The target is the CheW protein from Alphaproteobacteria.

Target sequence: MAGAAAFLVVDVAGTGCAVPREAVREILPLPRLWRPPGVPAALAGFFNLGGGAVPVLDLAALFGLSPGADAGRPMIYRHLLLVGEEAPLALLVDRVTDLVTVAQDCVTPVAAGTALNGCVAAEIRLGERLLHGLDVARILLTEERERLDAQTRAAQDRLAEWAA

Starting minibinder sequence: DEEEEREIEERFEEAKAEFEERASEVRRETKNPKDRRLQLIILVSKFYVEAQDIGIDVDYEDLLEFLQ

Here is the predicted structure of the unmutated complex.
């Protein structure tokens, strides 16, 4: 197999991650969000995309990460990775730093484990760096997705109410 | 301090020149339009952060207009 795989390199609270390029529809700057009461801690909120409410999942919160002590700058210009086709979801990351293509021998599959809430599919070698290759489907477990869909529906109803 | 201000301006101009060179390379060499747009967004973000680190406030929305 000729092997080259494309990844977006991202920073999540100081942790280097790689997201398969084919999973990402768009990179957006973080807009103003609204957050209904009673939502899970990992849900940063919602934003309006073309009349539809899109949930924003805070990856640092989902992974149980906190900013490193040496992160000396405010992370005020964070980005969203828009994923999903029929039910769009936005993944909040601190920075998107690169789009790379790596050889297959730089991608080492990882057996199911607990790192980053079980969302790591592979380790990616990029020069001297090792990155956590994320599995976007695992980021949203079926049960969590069902809860997010219900919360998205509620947020969509509020958005339509305000637009009247 | 005049010397400090000059050093900041020199660092900023070097960062800006590198950003423009890298952006030109992406526009010339990346054929897939979606990949090109993603790479340009990444370059804008890097330059914006670098400018803030240097101490020069650039308008992020103006930089986004660079993409189109």
């Amino acid at each position: 197999m000729a092997g080259a795989a494309a990844f977006l390199v991202v920073d999540v609270a100081g942790t280097g991650c790689a997201v398969p390029r084919e999973a990402v529809r768009e990179i957006l700057p973080l807009p103003r969000l609204w957050r209904p009461p009673g939502v899970p801690a990992a849900l940063a909120g919602f934003f309006n995309l073309g009349g539809g409410a899109v949930p924003v999942l805070d990856l640092a919160a989902l992974f149980g990460l906190s900013p490193g002590a040496d992160a000396g700058r405010p992370m005020i210009y964070r980005h969203l990775l828009l994923v999903g086709e029929e039910a769009p979801l936005a993944l909040l990351v601190d920075r998107v730093t690169d789009l790379v293509t790596v050889a297959q021998d730089c991608v080492t599959p990882v057996a199911a484990g607990t790192a980053l809430n079980g969302c790591v599919a592979a380790e990616i070698r990029l020069g001297e760096r090792l990155l956590h290759g994320l599995d976007v489907a695992r980021i949203l477990l079926t049960e969590e997705r069902e809860r997010l869909d219900a919360q998205t529906r509620a947020a969509q109803d509020r958005l339509a109410e305000w637009a009247a | 301090d005049e010397e400090e201000e000059r050093e900041i301006e020199e660092r900023f101009e070097e960062a800006k020149a590198e950003f423009e060179e890298r952006a030109s390379e992406v526009r010339r060499e990346t054929k897939n339009p979606k990949d090109r747009r993603l790479q340009l967004i990444i370059l804008v973000s890097k330059f914006y952060v670098e400018a803030q680190d240097i101490g020069i406030d650039v308008d992020y929305e103006d930089l986004l207009e660079f993409l189109q």

Nothing here has been tested at the bench, so the structures and all effects on binding are a model's predictions.

The first round puts glutamate in place of Lys46, on the binder's second helix, where the lysine rests against the target's Thr97 and hydrogen-bonds to its backbone. Predicted binding is essentially unchanged, and the starting design remains the running best. Glu46 only grazes Thr97, and a hydrogen bond from binder Tyr60 to target His79 also disappears, so the design seems able to spare these interactions at this stage.

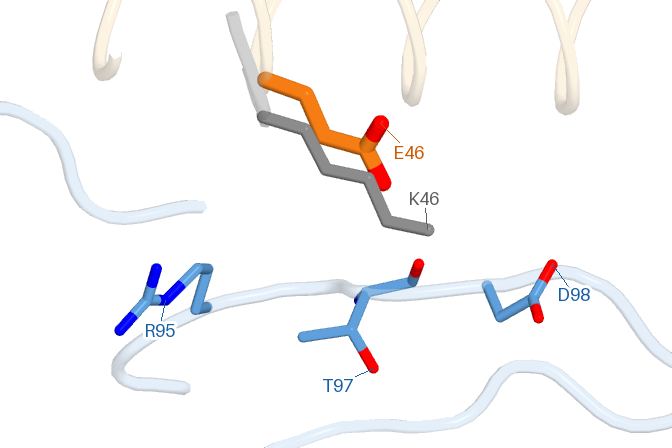
Glutamate in place of Lys46, with the old side chain gray, the new one orange, and target residues Arg95, Thr97 and Asp98 blue. Dashes in these pictures mark polar contacts in a single prediction; the text goes by what most predictions agree on, which may be fewer bonds.

Next comes alanine in place of Gln39, which lies against target Leu99 from the same helix. Predicted affinity stays about level, and the replacement is not kept. Alanine has no lasting contact with the target, which suggests that the glutamine contributes little.

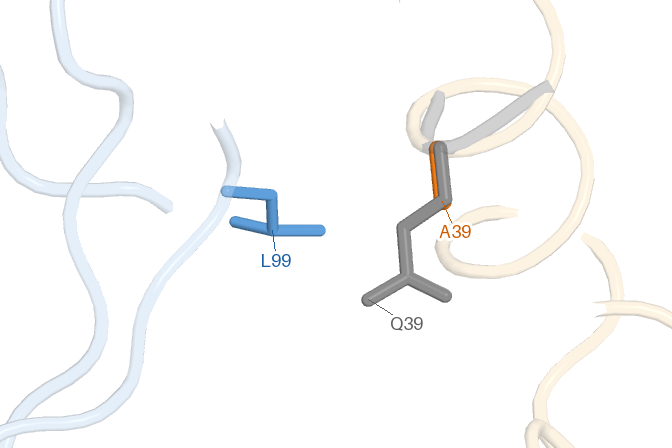
Alanine in place of Gln39, beside target Leu99.

Round three tries alanine in place of Ile42, a second-helix residue that sits on the target strand from Val96 to Leu99. This variant is expected to be a weaker binder, so isoleucine stays. The model cannot place the variant reliably, but a lone methyl group would plausibly leave a gap where the larger hydrophobic side chain covers the strand.

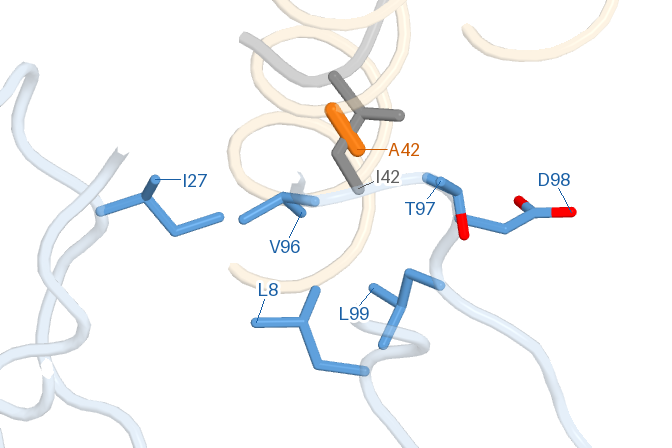
Alanine in place of Ile42, with target Leu8, Ile27 and Val96 through Leu99.

Round four combines phenylalanine in place of Val49 with serine in place of Tyr60. The valine touches target Arg95, while the tyrosine, on the third helix, leans on target Pro29 and hydrogen-bonds to His79. Predicted affinity decreases sharply, and both are dropped. No dependable complex emerges. The phenylalanine may crowd its site, or the serine may be too short to reach the tyrosine's partners, and this round cannot separate the two.

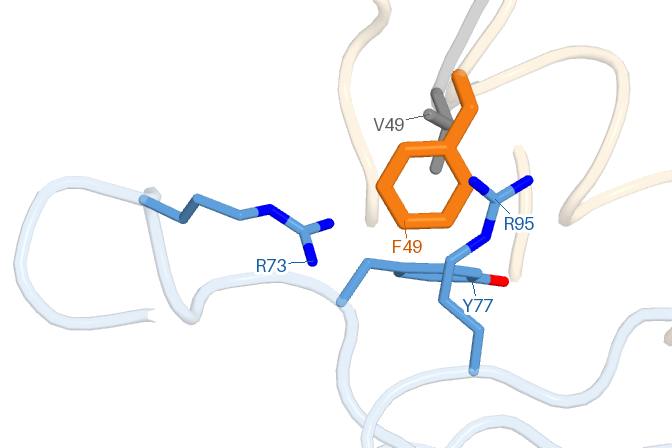
Phenylalanine in place of Val49, with target Arg73, Tyr77 and Arg95.

In round five, glycine goes in place of Asp53, near the end of the second helix and without a consistent target partner. The model finds the variant about as likely to bind, and the running best is unchanged. Glycine makes no stable contact either, and binder Val49 loses touch with target Arg95 at no apparent cost.

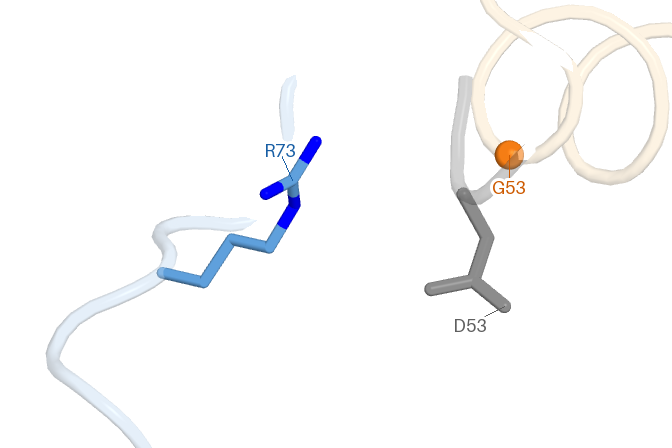
Glycine in place of Asp53, with target Arg73.

Round six pairs that same glycine in place of Asp53 with asparagine in place of Val49, the neighbour of target Arg95. Predicted binding is improved, and the pair becomes the running best. Asn49 brushes target Met75, Tyr77, His79 and Arg95, Gly53 just reaches Met75, and binder Ile42 gains contact with target Ile27. Since glycine alone is neutral, the asparagine probably matters, by itself or together with the glycine. A small amide may suit this fairly polar patch better than valine, although such light contacts are a thin explanation.

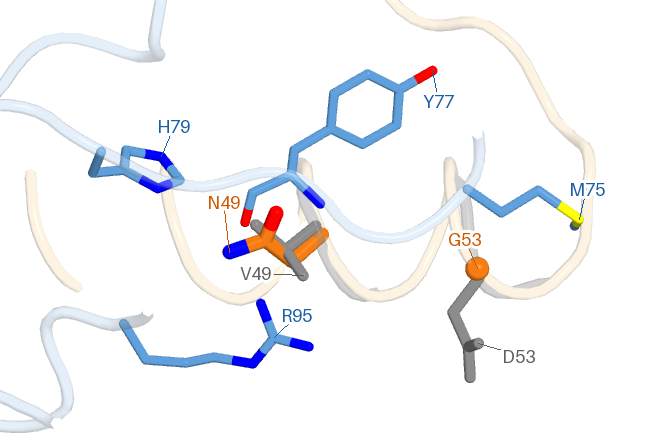
Asparagine in place of Val49 and glycine in place of Asp53, with the old binder laid onto the new pose beside target Met75, Tyr77, His79 and Arg95.

Round seven places alanine in place of Arg37 and tyrosine in place of Ile41, both on the second helix. The arginine forms a salt bridge with target Glu26, and the isoleucine meets target Ile27. The variant is predicted to bind far worse and is set aside. Its position on the target is uncertain. Removing the charge pair could be costly, as could forcing a rigid ring against the strand, but neither replacement is tested alone.

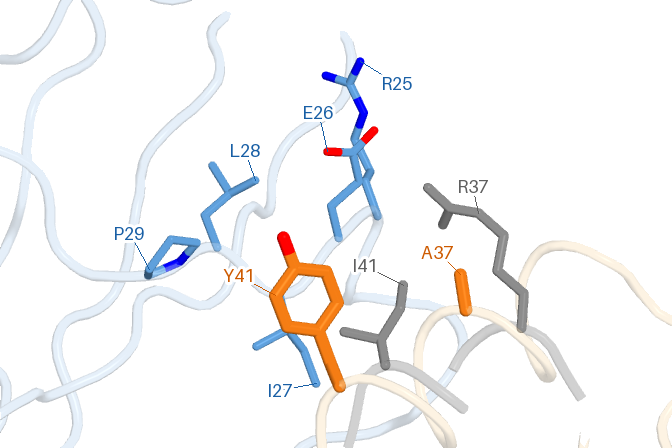
Tyrosine in place of Ile41 and alanine in place of Arg37, along target Arg25 through Pro29.

The eighth round tests leucine in place of Ile42, which now touches target Ile27 as well as Val96 through Leu99. Predicted binding is greatly reduced, and Ile42 is retained. The model settles on no convincing arrangement. Leucine matches isoleucine in size and is similarly hydrophobic, but it branches one carbon farther from the backbone, so the site appears to select for shape.

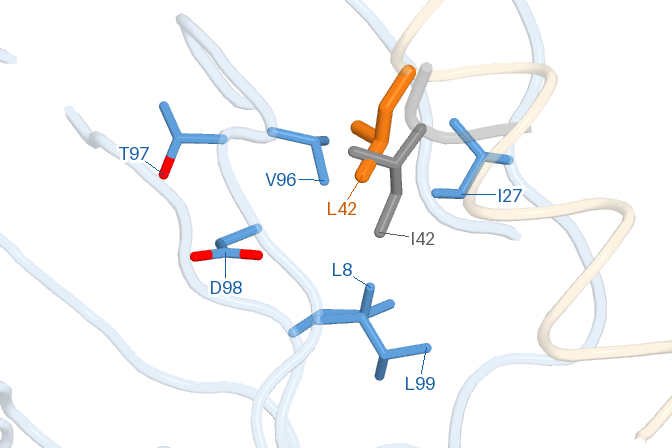
Leucine in place of Ile42, among target Leu8, Ile27 and Val96 through Leu99.

Round nine again has leucine in place of Ile42, now with arginine in place of Gln52, a second-helix residue that only skims target Met75. By the model, this variant is much less likely to bind, and neither replacement is carried forward. There is no trustworthy complex to inspect. Leucine alone is enough for a large loss, and the arginine evidently does not rescue it.

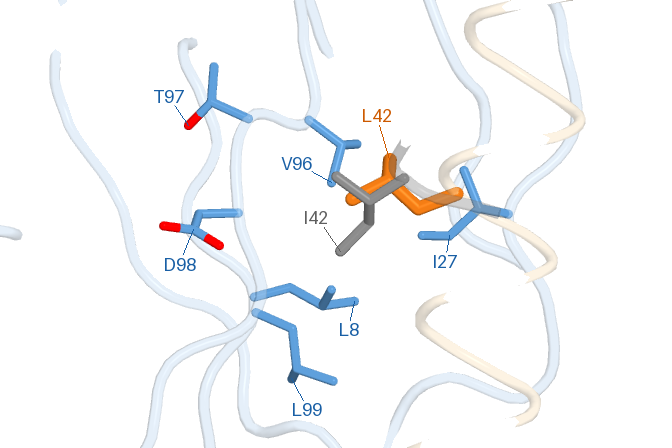
Leucine in place of Ile42, shown with target Leu8, Ile27, Val96, Thr97, Asp98 and Leu99.

Round ten brings histidine in place of Asn32, a loop residue with no regular target contact, and arginine in place of Ile41, which lies on target Ile27. Predicted affinity increases, and both join the running best. Arg41 keeps the contact with Ile27, hydrogen-bonds to its backbone, and lies along target Glu26, forming a salt bridge with it. Binder Arg37 also gains a hydrogen bond to the backbone of target Arg25. Arginine seems to suit this strand because its aliphatic stem can pack while its charged tip finds polar partners. His32 still has no partner, so the contacts point to Arg41, though no variant isolates it.

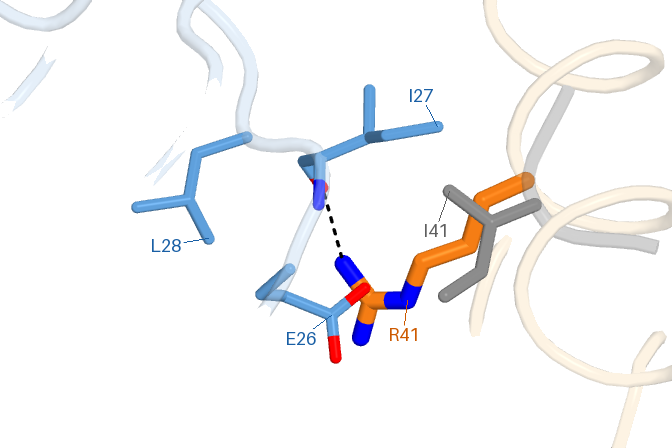
Arginine in place of Ile41, with target Glu26, Ile27 and Leu28.

Round eleven puts alanine in place of Val44, which is on the second helix but makes no sustained contact with the target. The result is expected to be a much weaker binder, so valine stays. Alanine does not engage the target either, and the loss of packing between binder Lys34 and target Arg21 hardly explains so large a change. Perhaps the valine supports the binder's own fold and holds the interface helix in position.

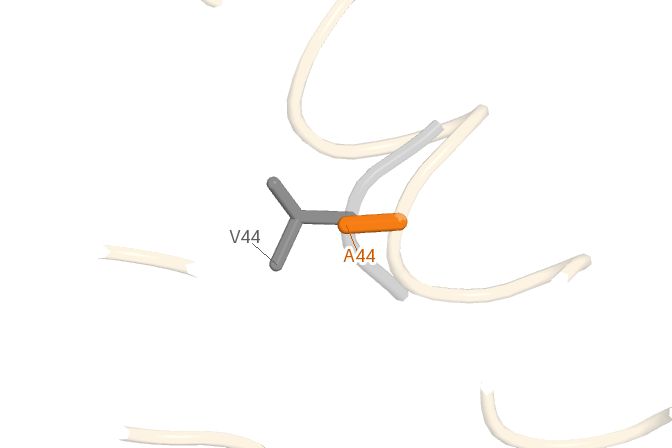
Alanine in place of Val44, with no target residue near enough to be drawn.

In round twelve, tyrosine goes in place of Asn49, which in the running best rests on target Tyr77 and hydrogen-bonds to its backbone. Predicted affinity decreases steeply, and asparagine is kept. Yet Tyr49 preserves that bond, adds one to target His79, and presses against Ile76, Tyr77, His79 and Arg95. Binder Ser45 also bonds to His79, while binder Tyr60 stops packing against it. The contacts do not readily explain the loss, though a bulky ring might disturb the fit around His79.

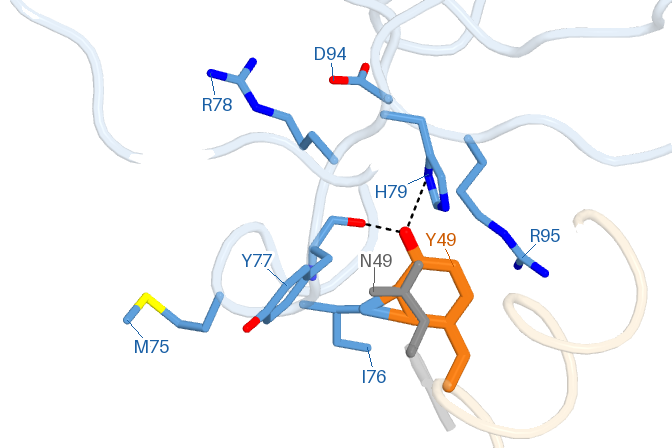
Tyrosine in place of Asn49, with target Met75 through His79, Asp94 and Arg95.

Round thirteen combines lysine in place of Gln39, which touches target Leu99, with leucine in place of Ile42, which spans target Ile27 and Val96 through Leu99. The pair is predicted to bind much worse and is discarded. Lys39 still reaches Leu99, but Leu42 holds on to only Val96 and Asp98. Binder Arg41 loses its packing and hydrogen bond with Ile27, and binder Tyr48 comes away from target Tyr77. This fits the idea that leucine seats the helix poorly, although the lysine may contribute.

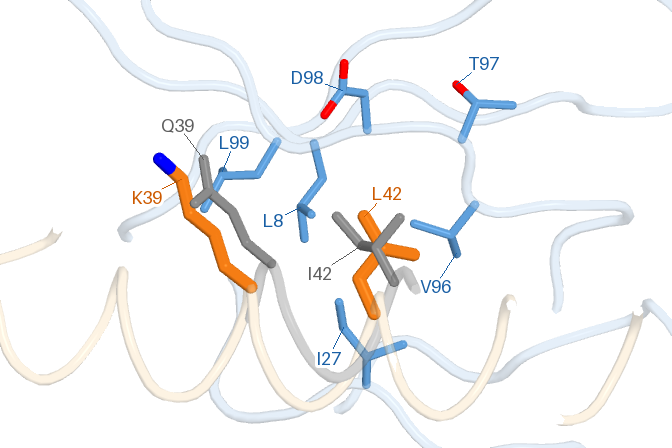
Leucine in place of Ile42 and lysine in place of Gln39, with target Leu8, Ile27 and Val96 through Leu99.

The next round has phenylalanine in place of Arg37 and arginine in place of Ile42. Arg37 pairs with target Glu26 and bonds to the backbone of Arg25, while Ile42 occupies its site between target Ile27 and Leu99. Predicted binding is severely reduced, leaving the running best as it is. The model offers no reliable docking. Losing a salt bridge and pushing a charge into a hydrophobic patch are both plausible causes, and their shares are unknown.

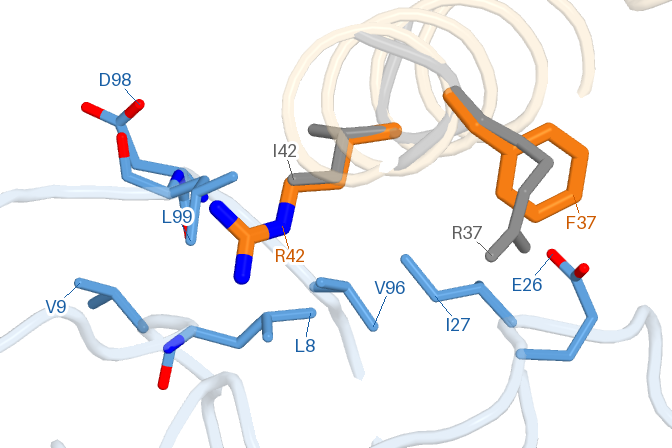
Arginine in place of Ile42 and phenylalanine in place of Arg37, with the variant laid onto the earlier design's pose near target Leu8, Glu26, Ile27, Val96 and Leu99.

Round fifteen tries phenylalanine in place of Tyr60, whose ring lies against target Pro29 and His79 and which hydrogen-bonds to that histidine. The model rates the variant far less likely to bind, and tyrosine remains. Phe60 keeps only Pro29. Binder Ser45 picks up a bond to His79, but binder Arg37 loses its bond to target Arg25, and binder Arg41 its packing on target Ile27. The hydroxyl is the only chemical difference, so it probably helps orient this design, even though its bond to His79 seems dispensable in the first round.

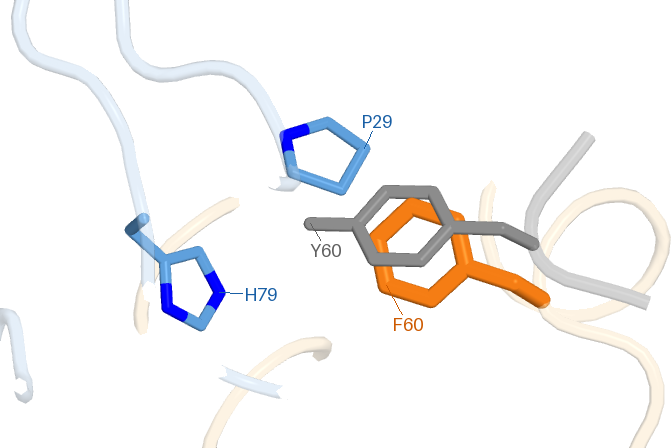
Phenylalanine in place of Tyr60, with target Pro29 and His79.

Round sixteen puts asparagine in place of Gln39, which still rests on target Leu99. This variant is expected to be a stronger binder and becomes the running best. Asn39 keeps Leu99 and adds a hydrogen bond to target Arg21. Binder Leu38 now meets Arg21 too, and Arg22, on the binder's first helix, forms a salt bridge with target Asp98 and bonds to the backbone of Leu99. In exchange, binder Lys34 releases target Arg21 and Val24, and binder Asp35 leaves Leu99. Since alanine here is neutral in the starting design, the gain likely comes from a well-placed amide and a small resettling of the binder, more than from shortening alone.

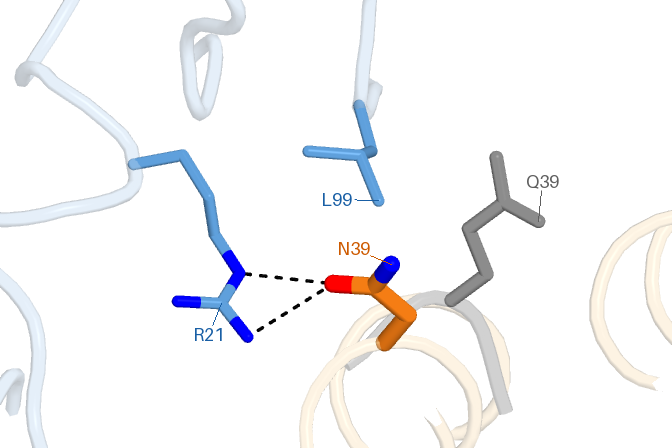
Asparagine in place of Gln39, with target Arg21 and Leu99.

Round seventeen tests leucine in place of Ile42 in this new setting, where the isoleucine contacts target Leu8, Ile27 and Leu99. Predicted affinity decreases greatly, and the replacement is rejected. No well-defined complex results, which again suggests that the site depends on isoleucine's branching.

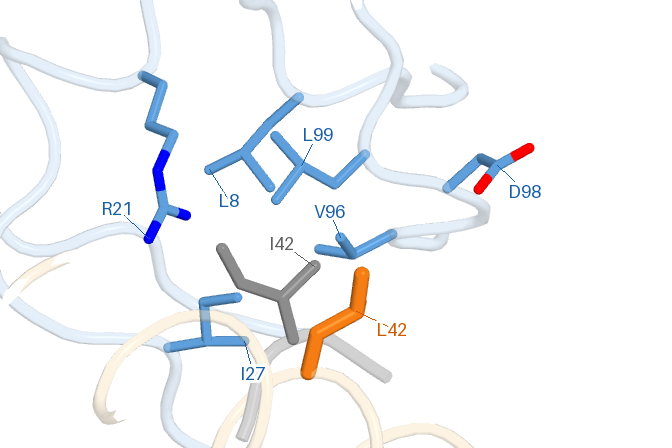
Leucine in place of Ile42, with target Leu8, Arg21, Ile27, Val96, Asp98 and Leu99.

The best design overall is the one from round sixteen, carrying His32, Asn39, Arg41, Asn49 and Gly53. It is predicted to bind far better than the starting design, and its interface is modelled with confidence.

Final sequence: DEEEEREIEERFEEAKAEFEERASEVRRETKHPKDRRLNLRILVSKFYNEAQGIGIDVDYEDLLEFLQ

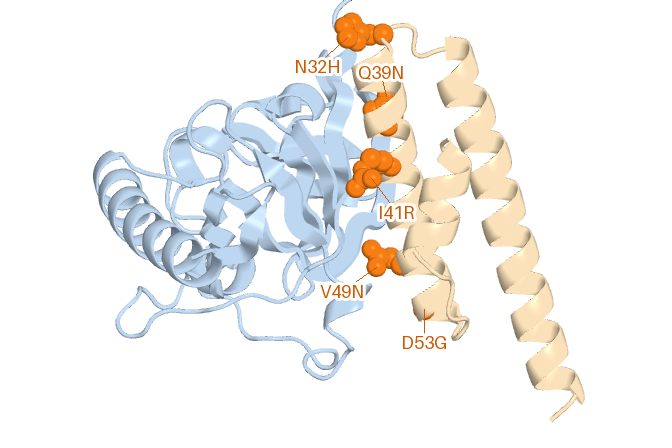
The whole final complex, with the target pale blue, the binder pale orange, and side chains that differ from the start as orange spheres.

For this target, the predictions favor a helix with isoleucine at binder position 42, fitted against target Leu8, Ile27 and Leu99. Around that hydrophobic centre they favor complementary charges: binder Arg37 and Arg41 facing target Glu26, with the final model also pairing binder Asp35 with target Arg21, and binder Arg22 and Lys46 with target Asp98. Position 46, however, tolerates a charge reversal in the starting design. Short amides are preferred at binder positions 39 and 49, the first bonding to target Arg21 and the second to the backbones of target Tyr77 and Val96. The binder also does best keeping Tyr60, hydroxyl included, beside target Pro29, and Val44 despite its lack of target contact.

The predictions argue against alanine or even leucine at binder position 42, tyrosine at 49, alanine at 44 and phenylalanine at 60. Removing Arg37, or introducing tyrosine at 41, arginine at 42, phenylalanine at 49 or serine at 60, also looks unfavorable, though that evidence comes only from paired replacements.